# Editing an antibody Fv against ArsD

The target was ArsD, an arsenite efflux transporter metallochaperone from an unclassified Clostridium.

Target sequence: MISVEIFETVTCCSGGLDKELLRVSSAINNLKQEGIAITRHNLSKDPQAFIDNKIINEYIQANGIEDLPITIVNDKIVKLDQYPTLSDFSEWFEITIDASSEESSGEGCSCGCK

Starting Fv, with heavy chain (HC) and light chain (LC) each numbered sequentially: VH: QVQLQQSGPGLVKPSQTLSLTCTVAGGSISSSSYWWSWIRQPAGKGLEWIGRIYYSGSTNYNPSLKSRVTISVDTSKNQFSLRLSSVTAEDTAVYYCARDKYVKKANIFWMDVWGKGTTVTVSS VL: AIRMTQSPSSLSASVGDRVTITCQASQDVDVELNWYQQKPGKAPKLLIYVVVFLATGVPSRFSGSGFGTDFTFTISSLQPEDIATYYCQQTFTDLPTFGQGTKLEIK

Computed backbone of the complex, before any changes:
């Protein structure tokens, strides 16, 4: 079983929506409906996860949090400062993802804004 | 290794303007990754944030001091400065400058480098 | 302005003790909470940023936790060099505020 974890920072909505965040969230929801689970750790909801994961903790100790979001696949960092694409998900899970399913099923941002 | 070097007079008379300068050594003040803050601490008391400046000239000020405070940046000298007008004895404190690490995409801050402080006494 | 209240205001502990300091915000500050150490006669020094992350060079005996309004700072095994006043700071608003401080002494 392949493990995919996304570590992401506090997201602020001031000034507009992040279209890539919306696309990724929709893609993850679609994958969940296909029985594929991707773990997300949001700094605002789960800061302890960033300490508990040895790989992320060591990375942040050396580099700070500026490269979030960070994606780990099977205990290796594979994405820095960007979210995975549908192509990435297709490759990691060895599946074909229908491009037409990229349409968002959710509404806009739900982050806490200042 | 970045260091903050503070300068300015330690004694100021009431009603005058307090003027302090902080010089950035071992790094550049012109960075999108940092704001530059002033903080003060009266003897035996806690920390009070005064304000901060970005290298572009953008500022945020403590509303309680805003009418009397000007923070400025001179990128050519790698310096930022504090001016506090119409001082009284209540402005007697140790004044610190600090580098305020800024993560723009999360709009969060922490002060990762501090100056050694300048003791300022307001007295006749 | 967001008021930050630390507890206790002062404490004494023995070398090797586990020390816990709390910080309570008057409103939700999410995870925008930092901890600073100030030794007598010195400038403050960053220990922990964003609730949980140790600043460079900070020993692992220091840790933080919490979110929202309730935050905890812990020294797992107190050392003599940890004598200081400790401050929390929120940065959730564009008026950052500090707690009143917790003075830590060795018995």
């Amino acid at each position: 079983m392949i493990s995919v974890e996304i570590f992401e920072t506090v997201t602020c909505c001031s000034g507009g929506l992040d279209k890539e965040l919306l696309r990724v969230s929709s893609a993850i929801n679609n994958l969940k409906q296909e029985g594929i689970a991707i773990t997300r750790h949001n700094l605002s909801k789960d800061p302890q996860a960033f300490i508990d994961n040895k790989i992320i903790n060591e990375y942040i100790q050396a580099n700070g949090i500026e490269d979030l979001p960070i994606t780990i696949v099977n205990d290796k960092i594979v994405k820095l400062d960007q979210y995975p694409t549908l192509s990435d998900f297709s490759e990691w899970f060895e599946i074909t993802i229908d491009a037409s399913s990229e349409e968002s099923s959710g509404e806009g941002c739900s982050c806490g804004c200042k | 290794q970045v260091q903050l070097q503070q300068s300015g007079p330690g004694l100021v008379k009431p009603s005058q303007t307090l003027s302090l300068t902080c010089t950035v050594a071992g790094g550049s003040i012109s960075s999108s990754s940092y704001w530059w803050s002033w903080i003060r601490q009266p003897a035996g008391k806690g920390l009070e944030w005064i304000g901060r400046i970005y290298y572009s000239g953008s500022t945020n000020y403590n509303p309680s001091l805003k009418s009397r405070v000007t923070i400025s940046v001179d990128t050519s000298k790698n310096q930022f400065s504090l001016r506090l007008s119409s001082v009284t004895a209540e402005d007697t404190a140790v004044y610190y400058c600090a580098r305020d690490k800024y993560v723009k995409k999360a709009n969060i801050f922490w002060m990762d480098v501090w100056g050694k402080g300048t003791t300022v006494t307001v007295s006749s | 302005a967001i008021r930050m209240t630390q507890s206790p205001s002062s404490l004494s502990a023995s070398v090797g003790d586990r020390v816990t300091i709390t910080c309570q915000a008057s409103q939700d500050v999410d995870v925008e909470l930092n901890w600073y150490q100030q030794k007598p006669g010195k400038a403050p020094k960053l220990l922990i940023y964003v609730v949980v992350f140790l600043a460079t060079g900070v020993p692992s005996r220091f840790s933080g936790s919490g979110f929202g309004t309730d935050f905890t700072f812990t020294i797992s095994s107190l050392q003599p060099e940890d004598i200081a006043t400790y401050y929390c700071q929120q940065t959730f608003t564009d008026l950052p505020t500090f707690g009143q401080g917790t003075k830590l002494e060795i018995k």

Nothing was measured experimentally; all structures and binding effects are computational predictions.

1. The framework edit LC Y49I was predicted to bind far worse than the starting design. The tyrosine had only grazed target I60, G64 and I65, and the variant could not be placed reliably on ArsD. Such light contacts hardly explained the loss, although the ring may have supported the neighboring binding loops. The starting sequence remained the working design.

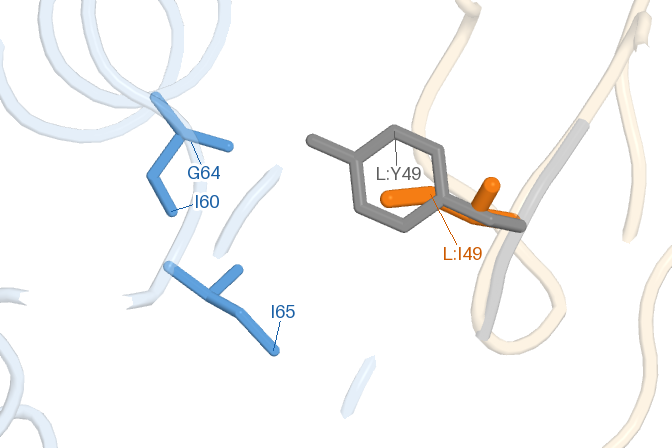
LC Y49I is overlaid on the earlier design's pose, with the old side chain in gray, the new one in orange and target I60, G64 and I65 in blue. Dashes in these pictures mark polar contacts in a single prediction; some don't hold up in repeat predictions, and the text doesn't count them.

2. With LC V52W, in CDR-L2, predicted affinity was much lower. Valine had rested against P47 and I51 on a target helix, whereas the tryptophan variant gave no trustworthy binding arrangement. The bulky indole may not have fitted where the loop approached the helix. The edit was dropped.

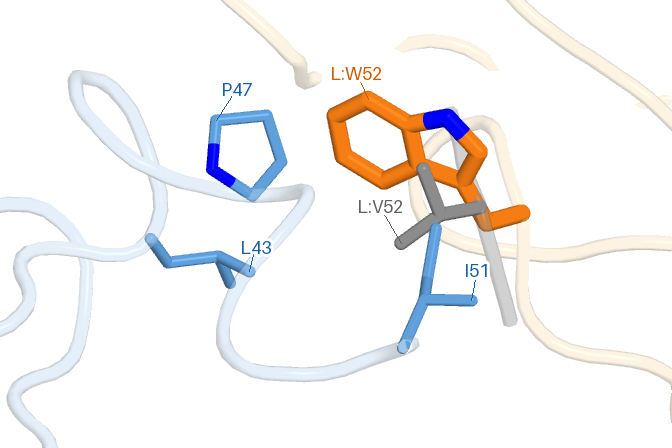
LC V52W is shown with target L43, P47 and I51.

3. HC I108M, in CDR-H3, was superior by the score. Isoleucine had made no lasting contact with ArsD, while methionine brushed target T9, L43 and I65. Its longer, unbranched side chain probably reached this largely nonpolar patch more easily. The variant became the working design.

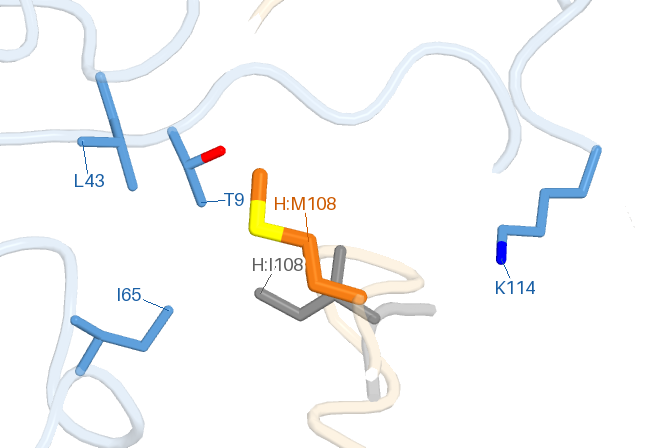
HC I108M appears beside target T9, L43, I65 and K114.

4. This round combined LC V52L and LC L54I in CDR-L2, and the pair was predicted to bind far worse. LC V52 had packed against target P47 and I51, and LC L54 had lightly met target Q61. The variant's position on ArsD was uncertain. Both edits preserved hydrophobic character, suggesting a problem of shape, but this round could not separate their effects. Neither was kept.

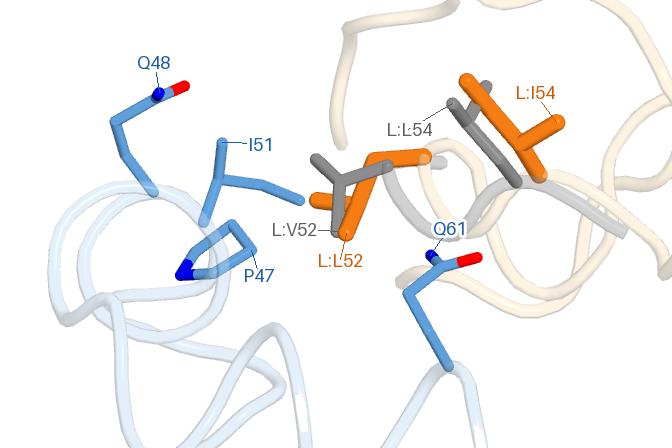
LC V52L and LC L54I are drawn with target P47, Q48, I51 and Q61.

5. Predicted affinity was lower with LC F53L, also in CDR-L2. Phenylalanine had spanned a hydrophobic surface formed by target L43, F50, I51, I60 and I65. Leucine held on to only I60, and LC V31 also lost its packing against target L43. The smaller side chain apparently could not cover the area that the ring had filled, so phenylalanine stayed.

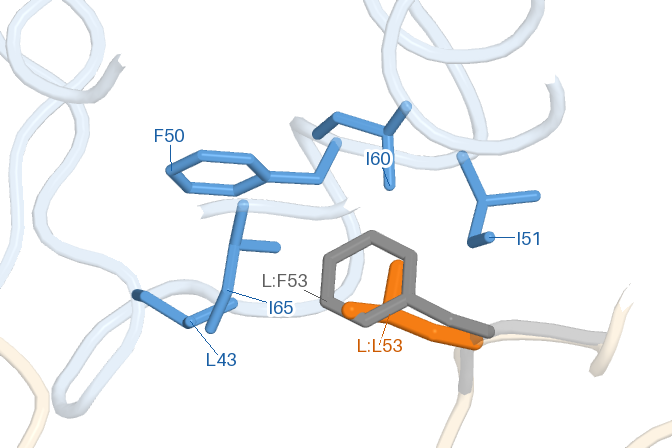
LC F53L is shown among target L43, F50, I51, I60 and I65.

6. HC Y102F, in CDR-H3, left predicted affinity about the same. Tyrosine had made glancing contact with target E66, and phenylalanine had no consistent partner on ArsD. The hydroxyl therefore seemed to contribute little. The working design was unchanged.

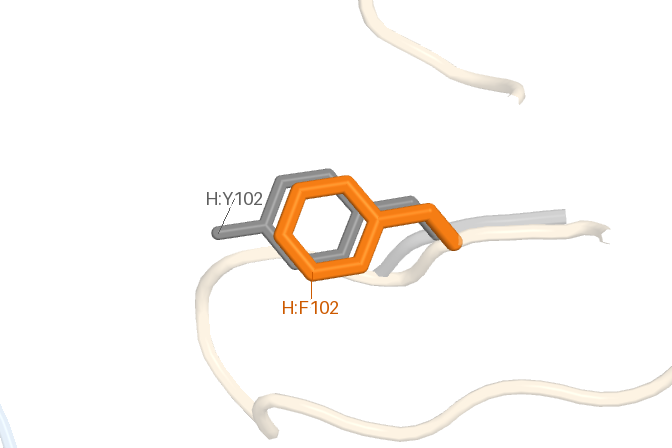
HC Y102F is shown with no target residue near enough to draw.

7. The CDR-L1 edit LC V31P was inferior by the score. Valine had lain against target L43, S44 and P47; proline kept L43 and S44 but no longer reached P47. That missing nonpolar contact, or the constraint that proline places on a loop's backbone, could account for the decline. Valine was retained.

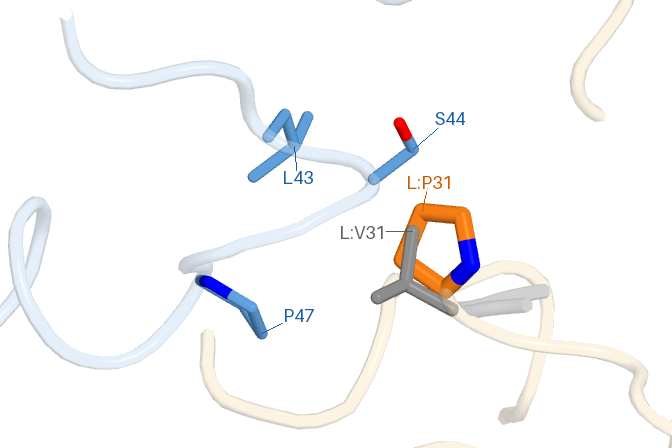
LC V31P appears with target L43, S44 and P47.

8. A variant carrying LC L54E, in CDR-L2, was predicted to bind worse. Leucine had just reached target Q61, while glutamate found no stable contact. So faint an interaction offered little explanation, though placing an unpaired charge beside the loop's hydrophobic residues may have been costly. The edit was set aside.

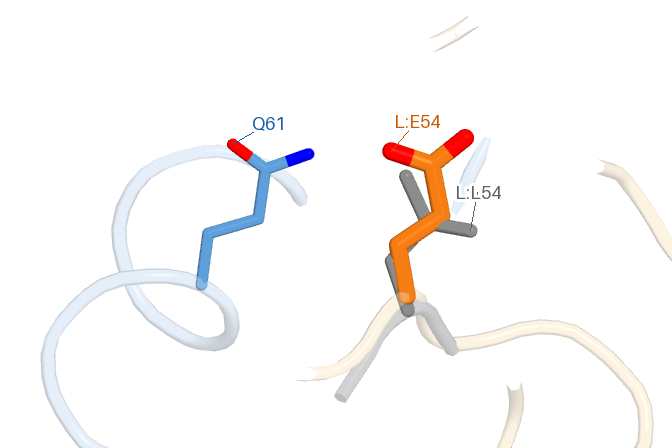
LC L54E is drawn beside target Q61.

9. HC S56T in CDR-H2 and HC A106F in CDR-H3 were made together, and predicted affinity was higher. Neither serine nor threonine at HC 56 engaged ArsD consistently. At HC 106, alanine had only skimmed target T9, whereas phenylalanine packed against T9, I65 and L68. This added hydrophobic burial was the likelier source of the gain, but neither edit was tested alone. Both entered the working design.

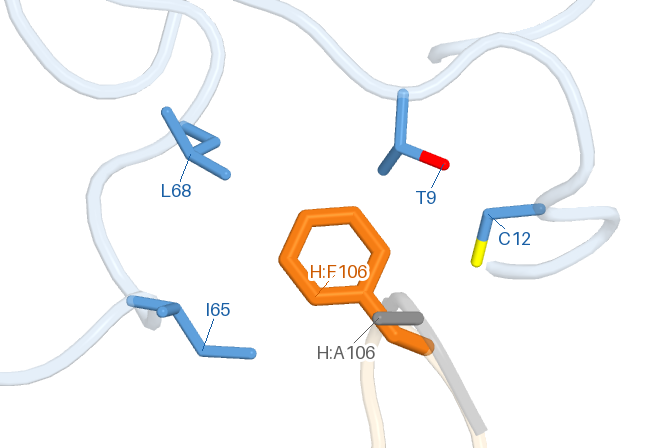
HC A106F is shown with target T9, C12, I65 and L68.

10. LC F92W, in CDR-L3, was roughly level with the working design by the score. The phenylalanine's backbone had formed a hydrogen bond to K114, the last residue of the target chain, and tryptophan packed against that lysine instead. One interaction seemed to replace another with no net benefit, and the edit was not carried forward.

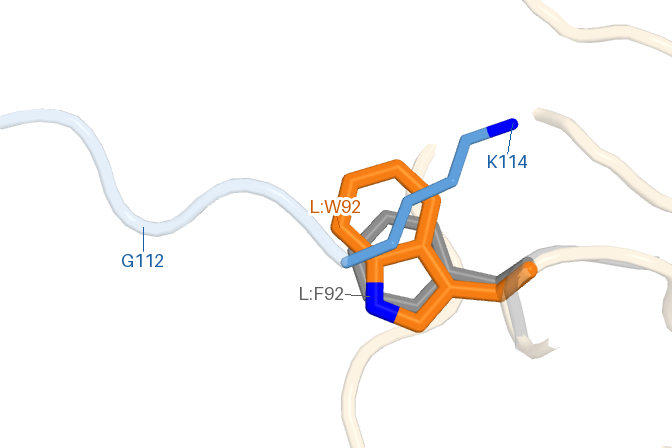
LC F92W appears next to target G112 and K114.

11. Pairing HC K105H in CDR-H3 with LC D94R in CDR-L3 gave a design predicted to bind worse. HC K105 had formed a salt bridge with target D81 and hydrogen bonds to the backbone of target E66 and L68. Histidine lost these, although it still packed against target L17 and its backbone bonded to target T11 as well as the earlier partner, S14. At LC 94, aspartate had grazed target K114, while arginine packed against it and bonded to the backbone of target C113. Losing lysine's reach and charge plausibly outweighed the additions, but the edits were not isolated. Both were discarded.

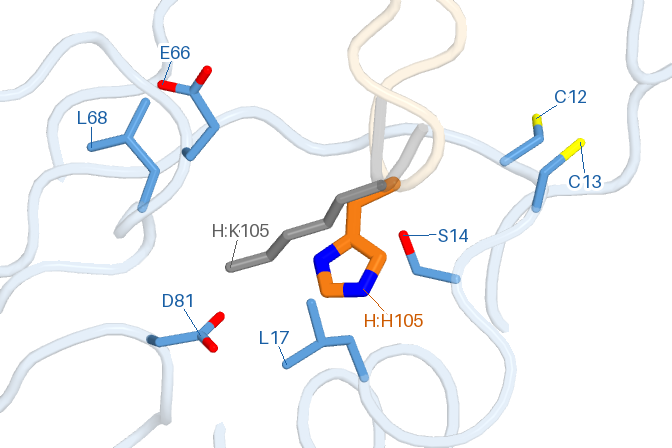
HC K105H is shown with target residues including S14, L17, E66, L68 and D81.

12. With LC V51A, in CDR-L2, the design was predicted to bind better. Valine had made marginal contact with target P47. Alanine had no persistent contact of its own, but the framework residue LC F67 now packed against P47. Trimming the side chain may have made room for that ring to meet the helix. The edit joined the working design.

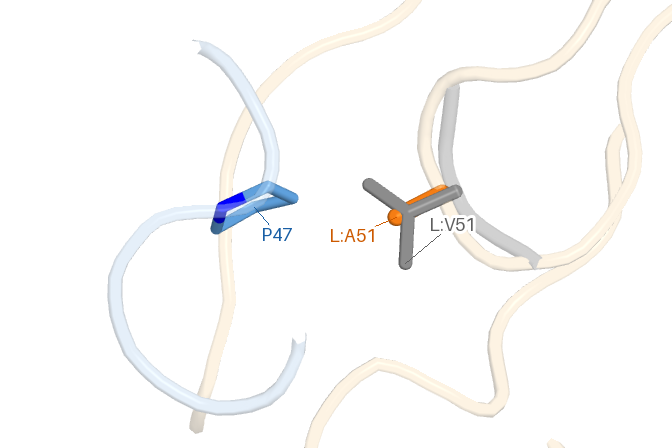
LC V51A is drawn with target P47.

13. HC F106Y, in CDR-H3, was inferior by the score. Phenylalanine had packed against target T9, I65 and L68. Tyrosine kept T9 and L68, exchanged I65 for T11 and formed a hydrogen bond to the L68 backbone, while HC V103 picked up packing against I65. These gains may not have repaid the cost of desolvating a hydroxyl and drawing the ring away from I65. Phenylalanine stayed.

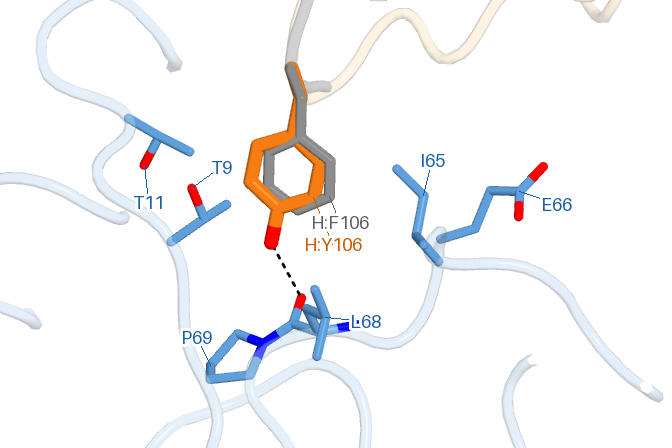
HC F106Y appears among target T9, T11, I65, E66, L68 and P69.

14. LC V52L, this time alone, gave much lower predicted affinity. Like valine, leucine packed against target P47 and I51. The losses appeared in neighboring CDR-L1, where LC D30 stopped packing against target S44 and LC V31 came away from S44 and P47. The longer side chain probably propped that loop off the surface. This suggested that LC V52L could have sufficed for the loss in round 4, while leaving the effect of LC L54I unknown. The edit was rejected.

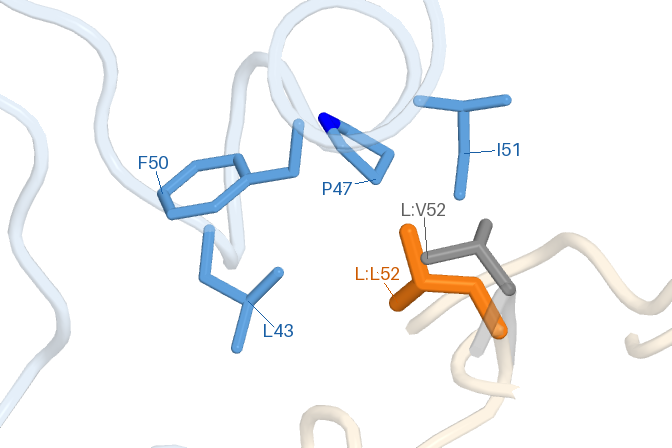
LC V52L is shown with target L43, P47, F50 and I51.

15. HC S31N in CDR-H1 and HC N107D in CDR-H3 together left predicted affinity essentially unchanged. HC 31 had no sustained target contact before or after. At HC 107, asparagine had only brushed target K114, whereas aspartate gave packing, a salt bridge and a hydrogen bond from its backbone to that residue. The contacts did not explain the flat outcome, although an exposed, possibly mobile chain end may offer little reward. Neither edit was adopted.

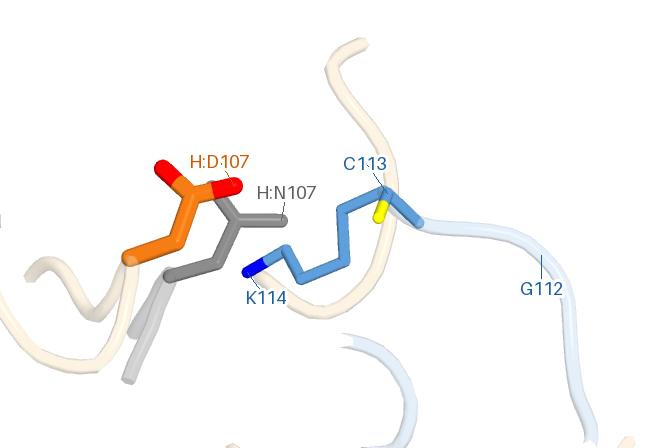
HC N107D is drawn beside target G112, C113 and K114.

16. The CDR-L2 edit LC V52Y was predicted to bind far worse. Tyrosine preserved valine's contacts with target P47 and I51, but LC D30 again lost its packing against target S44, as did LC V31 against S44 and P47. Alongside the leucine and tryptophan variants, this pointed to a size limit at LC 52. The working design kept valine.

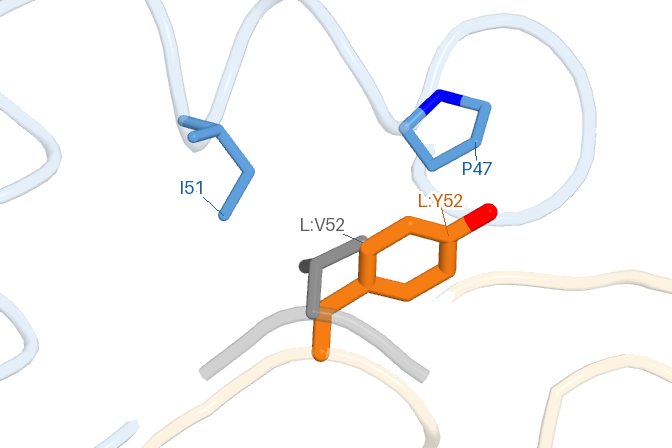
LC V52Y appears with target P47 and I51.

The best design overall came from round 12 and carried HC S56T, HC A106F, HC I108M and LC V51A. It was predicted to bind far better than the starting Fv, and its interface was modelled with confidence.

Final sequence: VH: QVQLQQSGPGLVKPSQTLSLTCTVAGGSISSSSYWWSWIRQPAGKGLEWIGRIYYTGSTNYNPSLKSRVTISVDTSKNQFSLRLSSVTAEDTAVYYCARDKYVKKFNMFWMDVWGKGTTVTVSS VL: AIRMTQSPSSLSASVGDRVTITCQASQDVDVELNWYQQKPGKAPKLLIYVAVFLATGVPSRFSGSGFGTDFTFTISSLQPEDIATYYCQQTFTDLPTFGQGTKLEIK

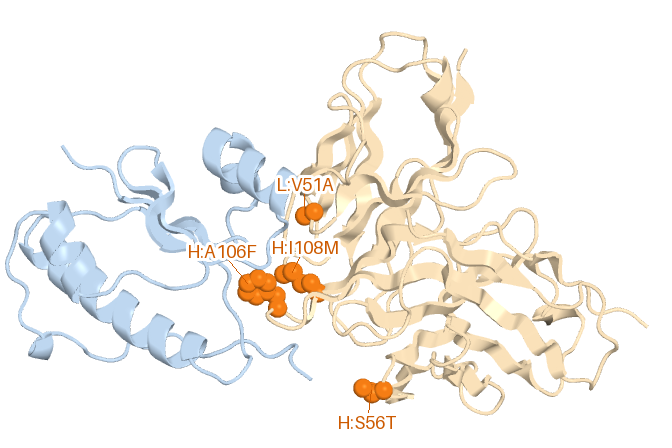
The whole final complex is shown with ArsD in pale blue, the Fv in pale orange and the side chains that differ from the start as orange spheres.

On the light chain, the predictions favored a closely fitted hydrophobic surface. LC F53 supplied an aromatic ring across target L43, F50, I51, I60 and I65, and a compact valine at LC 52 met target P47 and I51. LC D30, V31 and V50 together covered target L43, S44 and P47. Alanine was preferred at LC 51, apparently making room for LC F67, which finished against target K45 and P47. Leucine was preferred to glutamate at LC 54, whose backbone bonded to target Q61 in the final model.

On the heavy chain, the favored design had a flexible methionine at HC 108 and a nonpolar ring at HC 106 against target T9, I65 and L68. HC W110 and V103 added packing against target I65 and E66, respectively. Long, positively charged side chains met the nearby acids: HC K101 paired with target E66, and HC K105 paired with target D81 while bonding to the backbone of E66 and L68.

Extra or altered contacts with target K114 came with no predicted gain in any round that edited its partners. The predictions argued most strongly against enlarging LC V52 or replacing LC Y49 with isoleucine. They also disfavored leucine at LC 53, proline at LC 31, a hydroxyl on the HC 106 ring and, less certainly, giving up the lysine at HC 105.